# A nanobody against a helical surface of a DUF4890 protein

The surface covered by this nanobody was a largely helical face of the DUF4890 domain-containing protein from Chryseobacterium sp. CH21, where aliphatic patches lay among charged and polar side chains. All complexes described here were modelled, and their binding outcomes were predicted rather than measured.

Target sequence: MSCSGDKKKGIDYNKFKTEVKLTAEQEKSFNEITAKYQQLQEQNFQAAKAQGGNMDRVALGIKNEELRAQQSIEMATVLDAPQMEKFNKFIDEIPEKDRDMTMHC

Starting nanobody: QVQLQESGGGLVQPGGSLRLSCAASGSISSNTYMGWYRQVPGKERELVATIRPSGGTAFADSARGRFTISRGNAKNTVYLQMNNLKPEDTAVYYCWSLDTSPPPSETWGQGTQVTVSS

Backbone model:
């Protein structure tokens, strides 16, 4: 058994998808984009962790803020304007600690 | 596409304060980030502070605790209040806007000089 837990603290996009009806093509691209940016946030977390044990939350927060803006740019190539408004609100309303969590494995 | 106009820069002594203003021409969508970057000659622009579309804020390490960012309600204006200024805050400060409505667009102001020197 290689994994001991679920990804409970990462962003759960199912609530967004329930509220916003995506086409099959939109959902495929949405999943690819969100997975990409979650992986990039994990890389930032691992790099910060490697620099002496304690995570520098402020420096990590700015890097992840830049990733969030980039994610929104990419998402705008997939979603329409009303969908983007709901996406931006969804992301901004999730507590910051929950946005940065990753799956344990 | 909006246009951005900064004001409020100038010369100030260490420990002093300045308030930068940025006025956007036209309507700002509900999908728009606004914020401030700064650039020291010979270096890349760096993020100082931003307001997200829903109103949350984020700050660089160098700004945390000393700067605040706010947005005018009825006006397309964003403010950067800079307190306890230090010589290392000397830079050209650029207003920045990113509209994430399709198609996304990014806009920069012309910049305003902030000089902190005794």
């Amino acid at each position: 058994m290689s994994c001991s837990g679920d990804k409970k603290k990462g962003i759960d996009y199912n609530k967004f998808k329930t509220e916003v009806k995506l086409t099959a093509e939109q959902e495929k691209s949405f999943n690819e984009i969100t997975a990409k940016y979650q992986q990039l946030q994990e890389q930032n977390f691992q790099a910060a962790k490697a620099q002496g044990g304690n995570m520098d939350r402020v420096a990590l927060g700015i890097k992840n803020e830049e990733l969030r803006a980039q994610q929104s740019i990419e998402m705008a190539t997939v979603l329409d304007a009303p969908q983007m408004e709901k996406f931006n609100k969804f992301i901004d309303e999730i507590p910051e600690k929950d946005r940065d969590m990753t799956m344990h494995c | 596409q909006v246009q951005l106009q900064e004001s409020g820069g100038g010369l100030v002594q260490p420990g002093g304060s300045l308030r930068l203003s940025c006025a956007a021409s036209g309507s700002i969508s509900s999908n728009t980030y606004m914020g401030w970057y700064r650039q020291v000659p010979g270096k890349e622009r760096e993020l100082v502070a931003t307001i997200r579309p829903s109103g949350g804020t984020a700050f660089a390490d160098s700004a945390r605790g000393r700067f605040t960012i706010s947005r005018g309600n009825a006006k397309n204006t964003v403010y950067l209040q800079m307190n306890n200024l230090k010589p290392e805050d000397t830079a050209v400060y650029y207003c920045w806007s990113l509209d994430t409505s399709p198609p996304p667009s990014e806009t920069w102001g012309q910049g305003t000089q902030v000089t902190v020197s005794s």

Residues were numbered sequentially along each chain, without an antibody scheme. Each step mutated the working design, the best binder so far, and was compared with it.

## CDR2 and its neighbours around target Glu65

The first step concerned Arg52 to Tyr and Pro102 to Tyr, and predicted binding worsened greatly. Arg52, in CDR2, had formed a salt bridge with target Glu65, while Pro102, in CDR3, had rested against target Ala76, Asp80, Ala81 and Met84. Lost charge or added bulk may have been responsible, but the variant could not be placed reliably and was discarded.

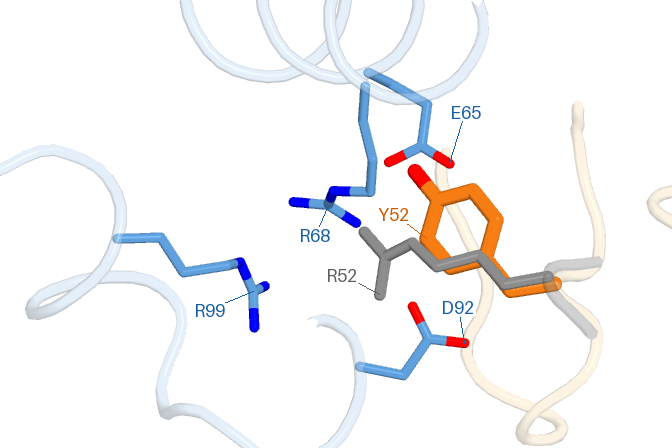
Arg52 to Tyr, overlaid on the earlier pose near target Glu65 and Asp92, with the old side chain gray, the new orange and the target residues blue. Dashes in these pictures mark polar contacts in a single prediction; some don't hold up in repeat predictions, and the text doesn't count them.

Thr50 to His and Pro102 to Arg gave a binder likely on par with the working design. His50 added a hydrogen bond to target Glu65, and Arg102 exchanged proline's packing for hydrogen bonds to the target backbone from Ala76 to Val78. Gains and losses may have balanced; neither mutation was kept.

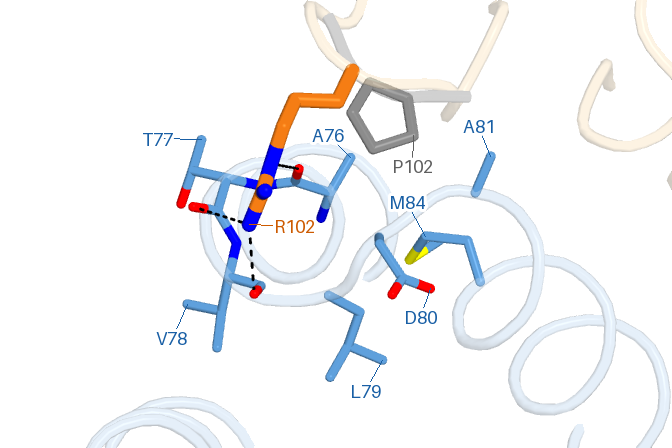
Pro102 to Arg beside target Ala76, Thr77 and Val78.

Next came Ser30 to Glu, Arg52 to Asn and Ala58 to Arg. Predicted affinity fell sharply, and the set was dropped. No dependable pose emerged, although Asn52 lacked the charge for the Glu65 salt bridge and Glu30 might have repelled target Glu85.

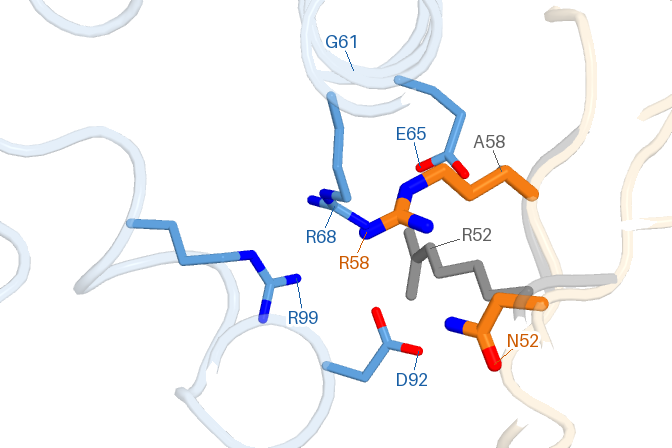
Ala58 to Arg and Arg52 to Asn, overlaid on the earlier pose near target Gly61, Glu65 and Asp92.

For Ala58 to Trp, the predicted consequence was a large improvement in binding. Alanine had reached only target Glu65, whereas the indole also covered Gly61 and Ile62. Glycine leaves a helix surface open, which probably suited the broad ring. In the framework, Tyr37 gained a hydrogen bond to target Glu66. Trp58 entered the working design.

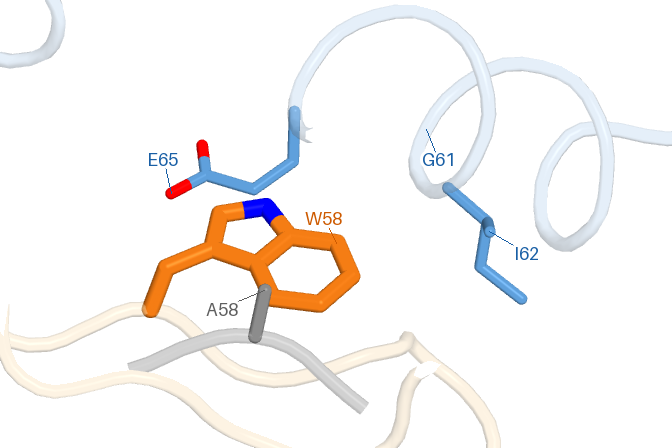
Ala58 to Trp beside target Gly61, Ile62 and Glu65.

## CDR1 and CDR2 along the target helices

Asn31 to Ser, Arg52 to Lys and Pro104 to Val produced what was likely a far poorer binder, which was set aside. Asn31 had hydrogen-bonded to target Asn88 and the backbone of Ala81 and Glu85, and Pro104 had lain against target Ile73 and Ala76. Lysine preserved the charge at position 52, but without a credible pose the cause remained unresolved.

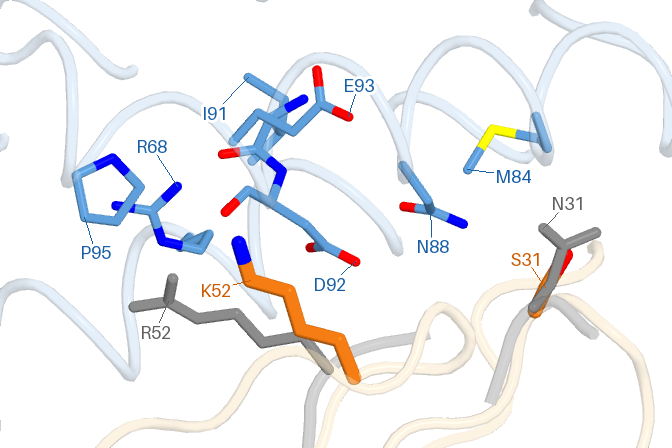
Arg52 to Lys and Asn31 to Ser, overlaid on the earlier pose near target Met84, Asn88 and Asp92.

Asn31 to Ser was then paired with Ser54 to Tyr. Computed affinity dropped steeply, and neither was retained. Tyr54 spread across target Glu85, Asn88, Lys89 and Asp92, but gave up serine's side-chain hydrogen bond to Asp92. The shorter Ser31 lost asparagine's hydrogen bonds and only grazed Asn88.

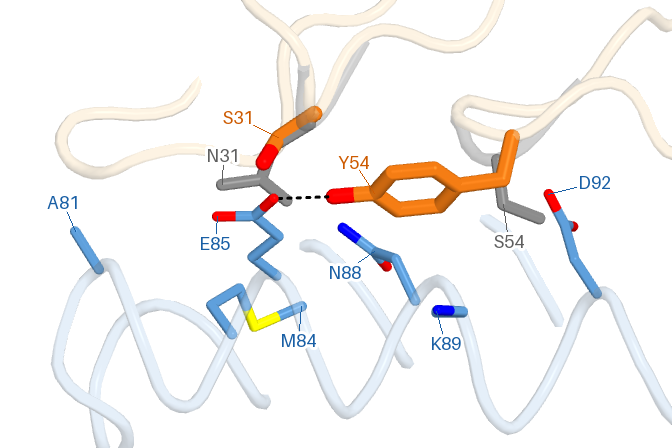
Ser54 to Tyr and Asn31 to Ser near target Glu85, Asn88 and Asp92.

The following step concerned Asn31 to Tyr and Pro102 to Val, and modelled binding worsened greatly. Both original residues had touched target Ala81 and Met84, so the pair may have disturbed one patch from two sides. The variant had no reliable placement and was dropped.

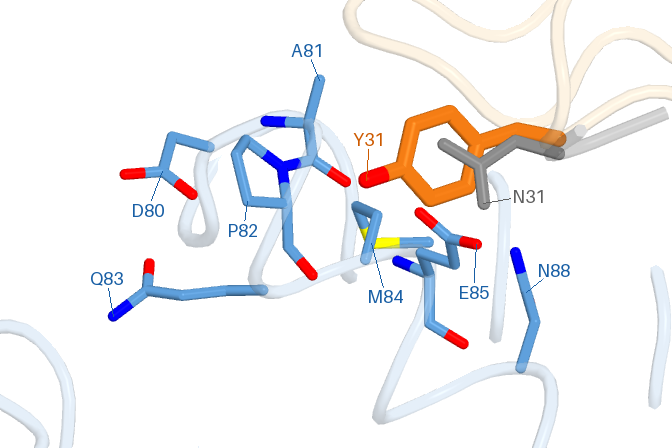
Asn31 to Tyr, overlaid on the earlier pose near target Ala81, Met84 and Glu85.

Tyr33 to Trp and Gly56 to Ser gave a likely better binder, and both joined the working design. Trp33 kept the contact with target Ala69 and extended to Arg68, while Ser56 brushed target Asp92. Binder Trp96 also came against Ala69. Broader packing was a plausible cause, although neither mutation was tested alone.

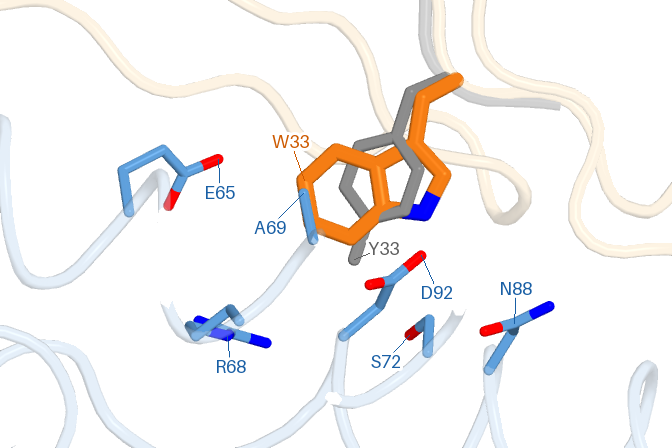
Tyr33 to Trp near target Arg68, Ala69 and Ser72.

Ser54 to Tyr was next made alone. Predicted affinity was roughly maintained, so Ser54 stayed. The ring lay against target Asn88, Lys89 and Asp92, and binder Gly55 and Ser56 took over hydrogen bonding to Asp92. Binder Asn31, however, lost its bonds to the target backbone, perhaps offsetting the gain.

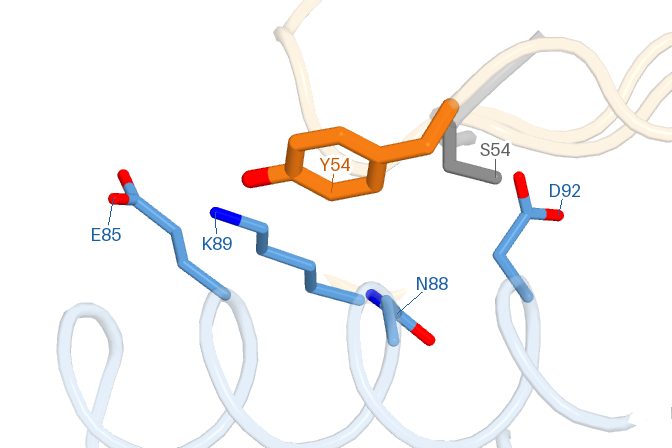
Ser54 to Tyr beside target Asn88, Lys89 and Asp92.

For Asn31 to Arg, Ser56 to Lys and Leu98 to Phe, the predicted consequence was much weaker binding. All enlarged side chains at the interface, where Leu98 had fitted against target Ala69 and Ile73. Crowding was possible, but no trustworthy pose was available to show it, and the set was discarded.

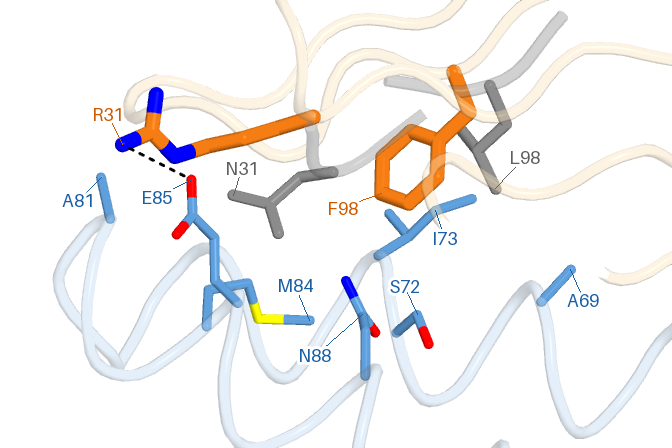
Asn31 to Arg and Leu98 to Phe with target Ala69, Ile73, Glu85 and Asn88.

## The centre of the site, from target Glu65 to Asp92

Arg52 to Gly and Ser56 to Gly yielded a likely poorer binder and were not kept. Removing arginine relieved its proximity to the positive target residues Arg68 and Arg99, but sacrificed the Glu65 salt bridge. New backbone hydrogen bonds from binder Gly55 and Gly56 to target Asp92 apparently did not compensate.

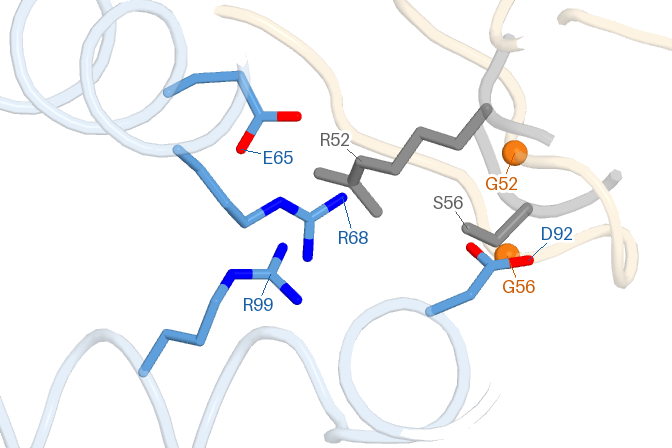
Arg52 to Gly and Ser56 to Gly near target Glu65, Arg68, Asp92 and Arg99.

Trp33 to Asn and Ser56 to His followed. Expected affinity declined, leaving the working design unchanged. His56 met target Asp92, with which binder Arg52 gained a salt bridge. Yet Asn33 made no lasting contact, and binder Thr50 and Pro53 parted from target Glu65 and Asn88, respectively, suggesting a looser centre.

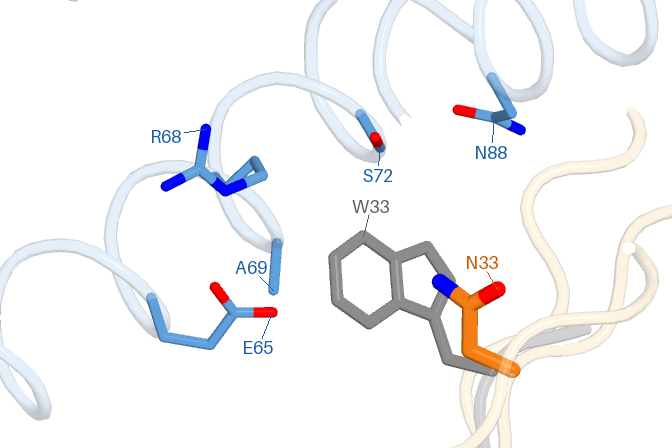
Trp33 to Asn near target Glu65, Arg68 and Ala69.

The next step concerned Trp58 to Asn and Thr100 to Leu, and predicted binding worsened greatly. Asn58 reached only target Glu65, surrendering Gly61 and Ile62. Leu100 could bond to target Asn88 only through its backbone, having lost threonine's hydroxyl. The earlier gain from Trp58 made its removal a likely contributor; both mutations were rejected.

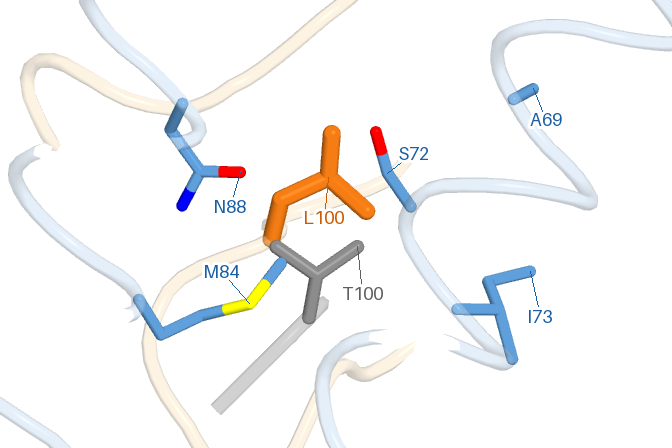
Thr100 to Leu near target Ser72, Met84 and Asn88.

## The loops around target Glu85 and Asn88

Asn31 to Ser alone made a likely poorer binder and was not adopted. Serine only skimmed target Glu85 and Asn88, losing asparagine's hydrogen bonds and its contact with Met84. With no changes elsewhere, those interactions appeared to matter in this background.

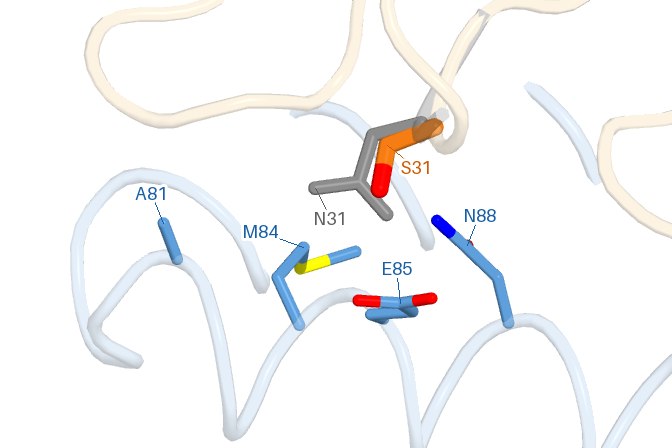
Asn31 to Ser beside target Ala81, Met84, Glu85 and Asn88.

Ser30 to Lys was combined with Pro102 to Tyr. Modelled affinity fell, and the pair was dropped. Lys30 formed a salt bridge with target Glu85, but Tyr102 left proline's patch for target Thr77, and binder Asn31 lost its bonds to the target backbone. The patch may have been too confined for tyrosine.

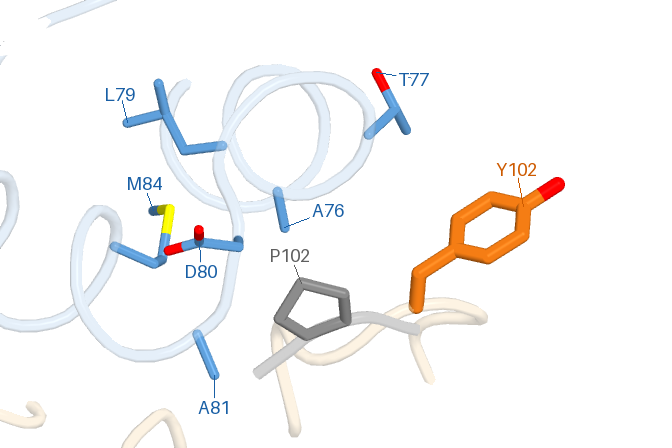
Pro102 to Tyr near target Ala76, Thr77, Ala81 and Met84.

For Asn31 to Ser, Trp33 to Ile and Ser54 to Tyr, the predicted consequence was improved binding, and all were carried forward. Ser31 and Ile33 made only glancing contacts, while Tyr54 covered target Asn88, Lys89 and Asp92. Binder Ser30 gained a hydrogen bond to target Glu85, and Arg52 lost its Glu65 salt bridge but bonded to target Asn88. Since Ser31 alone had been unfavorable and Tyr54 neutral, the smaller Ile33 may have let the loops settle differently, although its effect was not isolated.

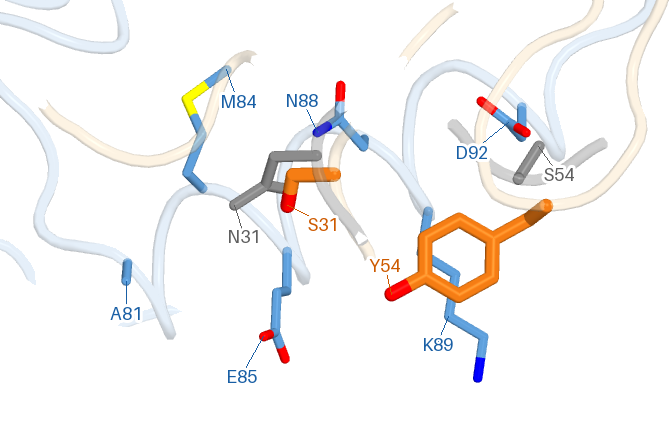
Ser54 to Tyr and Asn31 to Ser beside target Glu85, Asn88, Lys89 and Asp92.

## The interface as a whole

That step gave the best design, predicted to bind far better than the starting nanobody. It carried Asn31 to Ser, Tyr33 to Ile, Ser54 to Tyr, Gly56 to Ser and Ala58 to Trp.

Final nanobody: QVQLQESGGGLVQPGGSLRLSCAASGSISSSTIMGWYRQVPGKERELVATIRPYGSTWFADSARGRFTISRGNAKNTVYLQMNNLKPEDTAVYYCWSLDTSPPPSETWGQGTQVTVSS

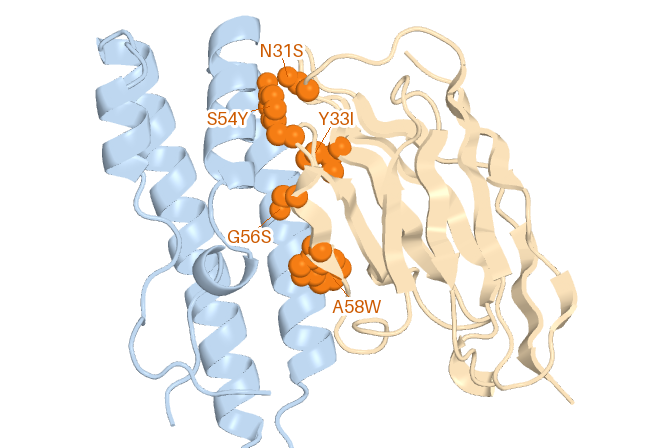
The final complex, with the target pale blue, the binder pale orange and side chains differing from the start as orange spheres.

The predictions most clearly favored a large aromatic side chain at binder position 58, against target Ile62 and Glu65. They also favored keeping Arg52, which finally paired with target Asp92, amid CDR2 hydrogen-bond donors. Every variant replacing it fared worse, though each carried other mutations. In CDR3, the best design retained nonpolar Leu98, Pro102 and Pro104 over target Ala69, Ile73, Ala76 and Met84, with the polar Thr100 bonded to target Asn88.

Binder positions 31, 33 and 54 were best treated as a group: Asn31 was preferred to serine alongside Trp33 and Ser54, but Ser31, Ile33 and Tyr54 together did better still. The predictions discouraged combinations that put bulky residues at 31, placed tyrosine at 102 or shrank Trp58, even where new contacts appeared elsewhere.